Client: Which surface of the target, a peptidase M15A C-terminal domain-containing protein, does the minibinder cover?

Consultant: It lies along a target strand, reaching a helical stretch on one side and a patch with exposed arginine and tryptophan on the other. All structures and outcomes here are computed, with no experimental confirmation.

Client: The target sequence is: MLITPHFTLDEMTVSQLAAREGFDNAPPLEARANLQLLCGALEQVRALFDAPIIISSGYRSERVNRLIGGASDSQHVQGLAADFTVIEVSPRETVRRISKSAVPFDQLILEFDRWVHLSVTRGTPRRQVLTMRKGSGYLAGLQ

The starting binder is: MEEIIFEAKSYKEVMEKVLELLKNNKVKYMLMDGPLKLGDEDYYVYEVVTEDGKIFLIYITVDKFFAD

Co-folded model of the target and the binder:
Amino acid sequence: MLITPHFTLDEMTVSQLAAREGFDNAPPLEARANLQLLCGALEQVRALFDAPIIISSGYRSERVNRLIGGASDSQHVQGLAADFTVIEVSPRETVRRISKSAVPFDQLILEFDRWVHLSVTRGTPRRQVLTMRKGSGYLAGLQ
Amino acid sequence: MEEIIFEAKSYKEVMEKVLELLKNNKVKYMLMDGPLKLGDEDYYVYEVVTEDGKIFLIYITVDKFFAD
Repeated sequence: MLITPHFTLDEMTVSQLAAREGFDNAPPLEARANLQLLCGALEQVRALFDAPIIISSGYRSERVNRLIGGASDSQHVQGLAADFTVIEVSPRETVRRISKSAVPFDQLILEFDRWVHLSVTRGTPRRQVLTMRKGSGYLAGLQ
Repeated sequence: MEEIIFEAKSYKEVMEKVLELLKNNKVKYMLMDGPLKLGDEDYYVYEVVTEDGKIFLIYITVDKFFAD
């Protein structure tokens, strides 16, 4: 099932952890509606780079989020965040270009120099750019 | 359902394999999941699903994934 032209519900909600533990990761109606907003932003990312996107995390149920040690107020739990990479574009370059673009985001985070976390909001976006490193935690800006 | 499995030795090798799969297949979607414990190691697993129903799985240990 397509959410938007290039993003399916499956790729935004798949969880091997949930499958292994015997439960699904199906979003409730509000989170499903939020995935529409999120995938709209991801379509703009895809258009910015003209390249496919690998999703590593989209919607997380509260149970999935807890099991992986995610924050209780994670935007992934609301269907408002995705972790991804862009084919042939480094995560660092991905953050750099998105931060200077018209792509909507609330948070844009370079995580562990390996993937990008992008969140959206229905409110006024912060357009907050962060870098997450092992040991130092979250640092302001693209570091 | 046919699953085709590769083990990668570095993050670069993962990305090279993903690119090869994109060039050679009509990809329905692709994702990364993990870490998953398999035997004594933790792995990230890339899953590339094709429109014709093939599933490619690329395994890399967490240590090799983050190695510089």

How do they meet?

Consultant: The binder's second strand runs beside target I54 to S56 and reaches E11, V14 and Q16. Its first helix touches target P52, I87, E88 and R114, and its second helix meets R114 and W115.

Client: What does E3R do in the binder's first strand?

Consultant: Computed binding stays about level. Neither side chain keeps a steady hold on the target, which probably explains why reversing the charge matters so little. The starting binder remains the best design so far.

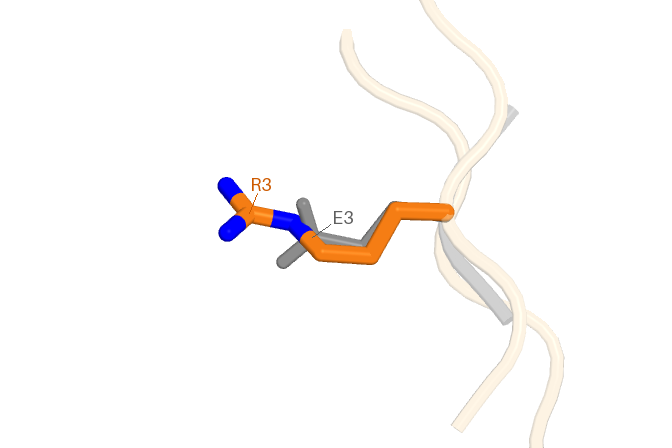
Binder swap E3R, with the old side chain gray and the new one orange; target residues, blue in close-ups, are too distant to appear. The close-ups each come from a single predicted structure, whose polar contacts are dashed; the discussion ignores those that don't recur across predictions.

Client: And D42E, in the fourth strand?

Consultant: It ranks about the same and is not kept. Neither acid engages the target consistently. Elsewhere, binder A67 loses its backbone hydrogen bond to target R114, at no evident cost.

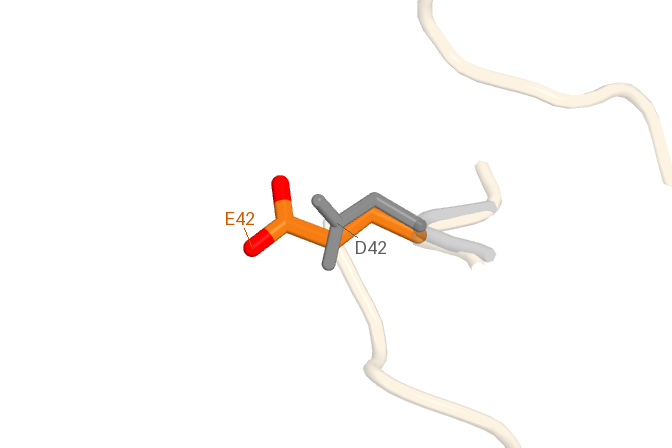
Binder swap D42E, with no target residue near enough to draw.

Client: How does F66V fare in the second helix?

Consultant: It is a predicted loss, so F66 stays. The phenylalanine rests against target R114 and W115, whereas with valine the binder cannot be placed reliably. A broad ring suits the flat faces of arginine and tryptophan, and valine is probably too small to replace it.

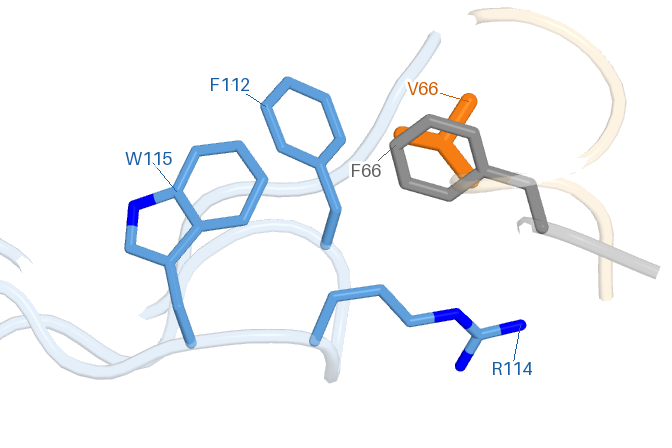
Binder swap F66V beside target F112, R114 and W115.

Client: What about D68F, at the binder's C-terminus?

Consultant: That design ranks worse and is set aside. The aspartate only grazes target R114, and with phenylalanine the binding arrangement becomes uncertain. A negative charge near the arginine may help, but so faint a contact leaves the cause unclear.

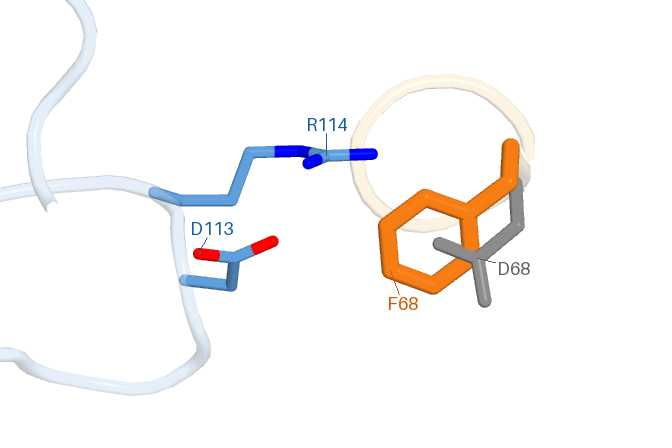
Binder swap D68F beside target D113 and R114.

Client: What comes of K37L in the third strand?

Consultant: No real change is predicted, and K37 stays. Lysine and leucine both merely brush target R20, so the charge seems unimportant. Binder Y29 also slips off target E11 without a clear penalty.

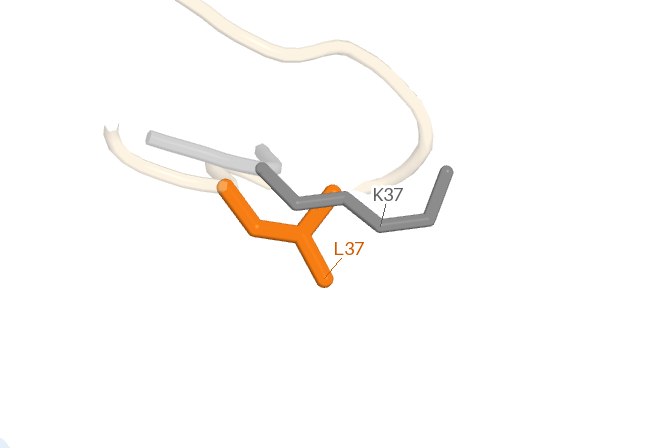
Binder swap K37L, with no target residue in drawing range.

Client: And L19H, in the first helix?

Consultant: This is predicted to weaken binding, so the leucine is retained. It lies against target E88, next to I87, while the histidine design has no dependable placement. A polar ring may fit poorly where a hydrophobic side chain covers the glutamate's carbon stem, or it may disturb the binder's own packing.

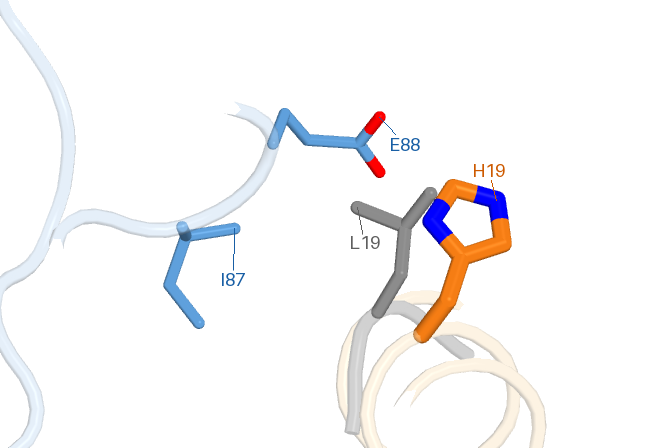
Binder swap L19H near target I87 and E88.

Client: How does L36I do in the third strand?

Consultant: It ranks much as before and is not adopted. Leucine skims target Q16 and R20, and isoleucine settles more firmly against R20. That closer touch apparently adds little.

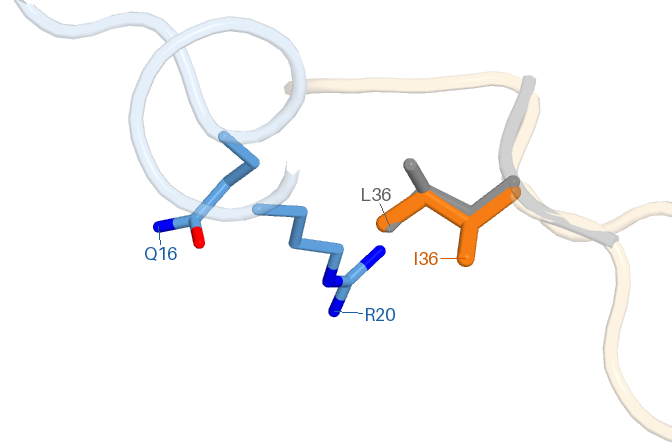
Binder swap L36I near target Q16 and R20.

Client: What about M30V, in the second strand?

Consultant: Computed binding hardly moves, and M30 stays. Methionine reaches target P52, I54 and I87, while the shorter valine keeps only I54. The longer reach therefore seems dispensable in this design.

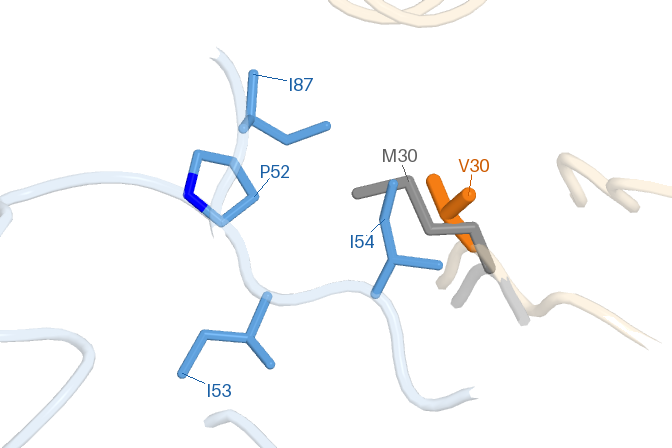
Binder swap M30V with target P52, I53, I54 and I87.

Client: Back in the third strand, what does L36M do?

Consultant: There is neither a predicted gain nor a loss, so the starting binder is still the best design so far. Methionine leans on target Q16, which leucine only skims. Leucine, isoleucine and methionine all fare alike, suggesting that this position is indifferent to the exact hydrophobic shape.

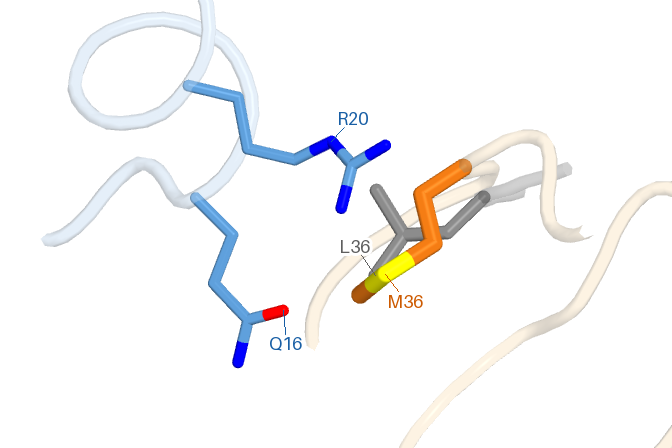
Binder swap L36M near target Q16 and R20.

Client: And L31V, in the second strand?

Consultant: Computed binding goes up sharply, making this the best design so far. Valine keeps leucine's contacts with target E11 and V14 and adds I55. Binder M30 leaves target P52 but gains a backbone-to-backbone hydrogen bond with I55, and binder Y29 now touches target D10. Valine is compact, branches close to the backbone and favors strands, so it plausibly lets the binder and target strands pair more closely.

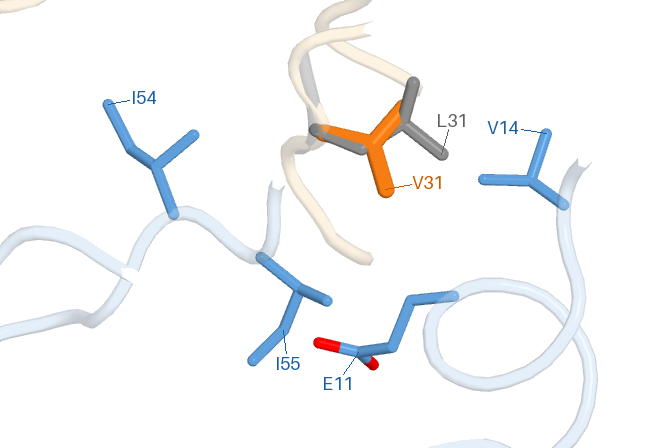
Binder swap L31V among target E11, V14, I54 and I55.

Client: With V31 in place, what does M32S do next door?

Consultant: The design is expected to be a weaker binder, so M32 is kept. Serine preserves both the backbone hydrogen bond to target I55 and the contact with S56, though binder Y29 loses target D10. The local contacts do not explain the drop; methionine's larger nonpolar side chain may simply fill the space better.

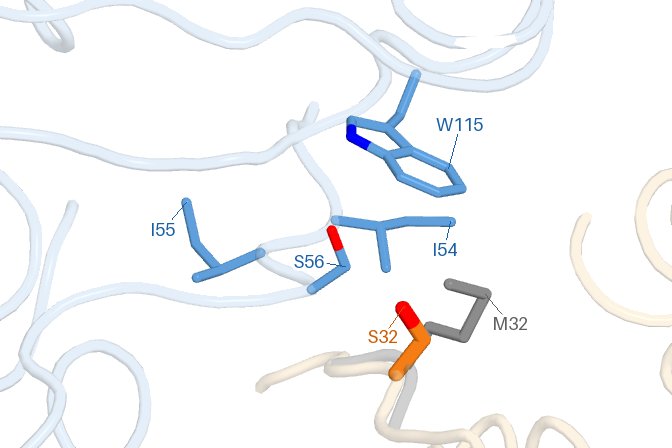
Binder swap M32S beside target I54, I55, S56 and W115.

Client: What about A67S, in the binder's tail?

Consultant: The ranking is essentially unchanged, and A67 stays. Both residues hydrogen-bond to target R114 through their backbone, so the added hydroxyl seems to contribute little.

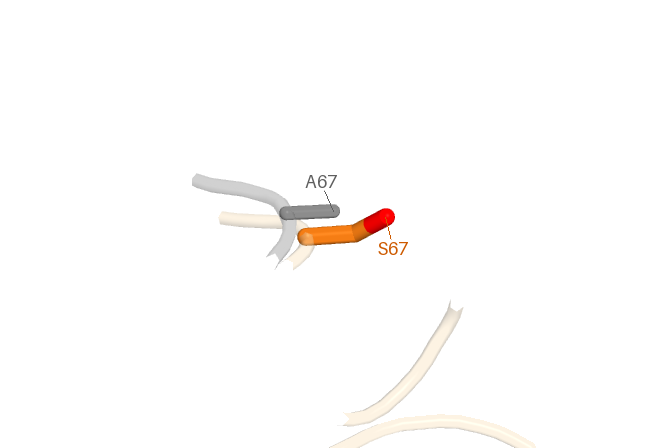
Binder swap A67S, with no target residue close enough to show.

Client: How does M32P fare in the second strand?

Consultant: It brings a large predicted loss and is dropped. Proline touches target I54 and S56, but methionine's backbone hydrogen bond to I55 disappears. So does the one from binder M30, and binder Y29 leaves target D10 and E11. Proline has no backbone NH and distorts strands, so it probably breaks the pairing. A new salt bridge from binder D33 to target R20 and a backbone hydrogen bond from binder F66 to target R114 do not compensate.

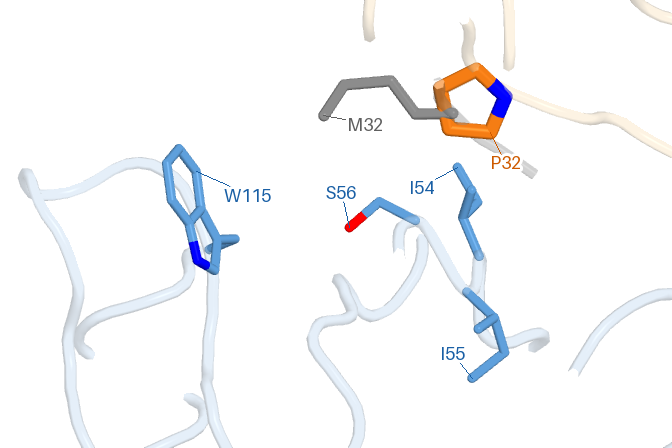
Binder swap M32P beside target I54, I55, S56 and W115.

Client: And V31R, in the same strand?

Consultant: It ranks far worse, so V31 stays. Of valine's partners, target E11, V14 and I55, arginine keeps only V14. Binder M30 loses its backbone bond to I55, and binder Y29 loses target D10. Although the acidic E11 is nearby, no salt bridge appears. Since valine also outranks leucine, this spot seems to suit a compact hydrophobic residue that lets the strands meet.

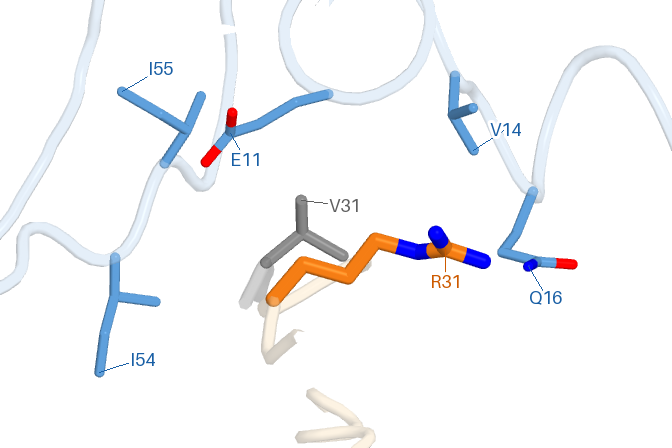
Binder swap V31R among target E11, V14, Q16, I54 and I55.

Client: What does D33E do, further along that strand?

Consultant: It is predicted to strengthen binding, and it joins V31 in the best design so far. Like aspartate, glutamate touches target Q16 and hydrogen-bonds to its backbone, but it also lies against V14. The extra methylene probably supplies some nonpolar contact while the acid group still reaches its partner.

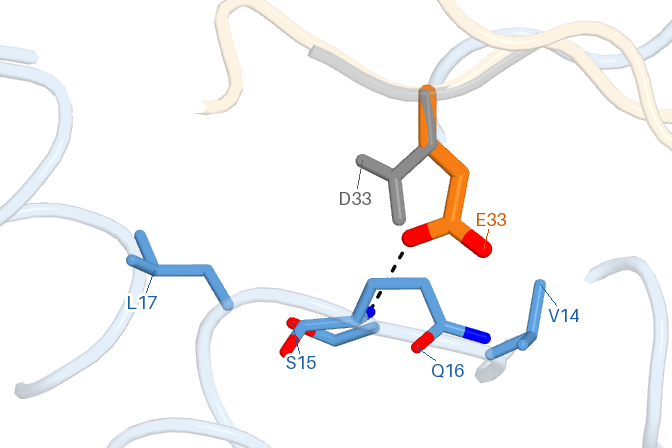
Binder swap D33E beside target V14, S15, Q16 and L17.

Client: And Y11V, in the binder's first helix?

Consultant: It is a predicted gain and is carried forward. Tyrosine rests against target R114, whereas valine has no lasting contact with the target, so the contacts do not account for the improvement. One possibility is that removing the ring leaves R114 more room to meet the binder's C-terminal end.

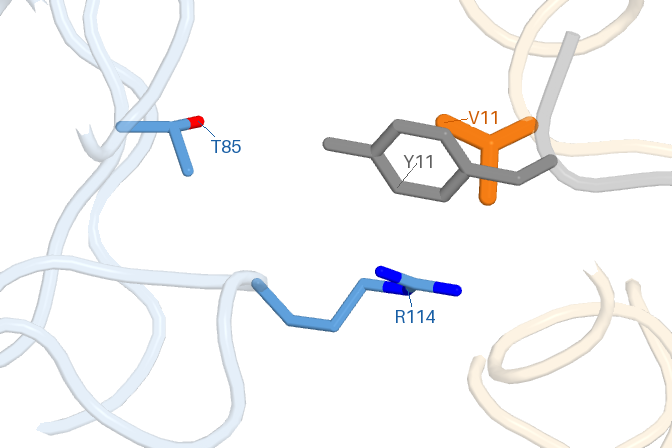
Binder swap Y11V near target T85 and R114.

Client: Which design is best overall?

Consultant: The one combining L31V, D33E and Y11V. It ranks far better than the start, and its interface is predicted with confidence. Its sequence is: MEEIIFEAKSVKEVMEKVLELLKNNKVKYMVMEGPLKLGDEDYYVYEVVTEDGKIFLIYITVDKFFAD

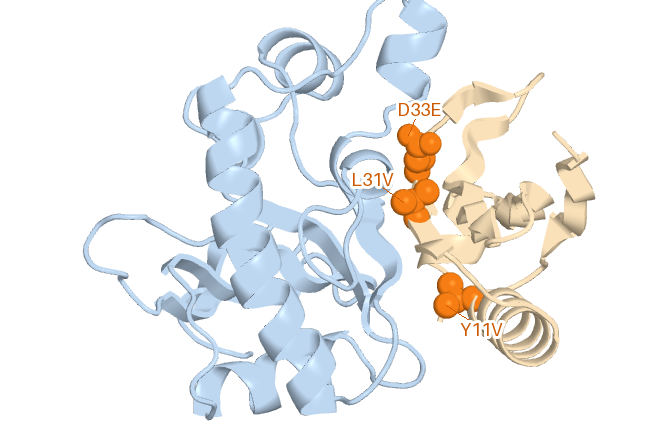
The whole final complex, with the target pale blue, the binder pale orange and the side chains changed from the start as orange spheres.

Client: So what does this target want from a binder?

Consultant: The predictions favor close strand pairing, with binder M30 and M32 hydrogen-bonded backbone to backbone with target I55. Binder position 31 does best with a compact hydrophobic valine against target E11, V14 and I55. Position 32 favors methionine, and position 33 a glutamate that lies along target V14 to Q16 and bonds to the Q16 backbone.

On the flanks, they favor leucine at binder position 19 against target E88, and an aromatic ring at 66 against target R114, which also bonds to the backbone of binder residues 65 to 67. Position 11 prefers valine to tyrosine. Binder Y29, Y46 and F65 line the interface too, but no swap probes them. Binder positions 3, 30, 36, 37, 42 and 67 tolerate the swaps tried.

The predictions argue against proline or serine at binder position 32, arginine at 31, histidine at 19, valine at 66 and phenylalanine at 68. The largest predicted losses come where the backbone pairing with target I55 gives way, so that is the first thing to protect.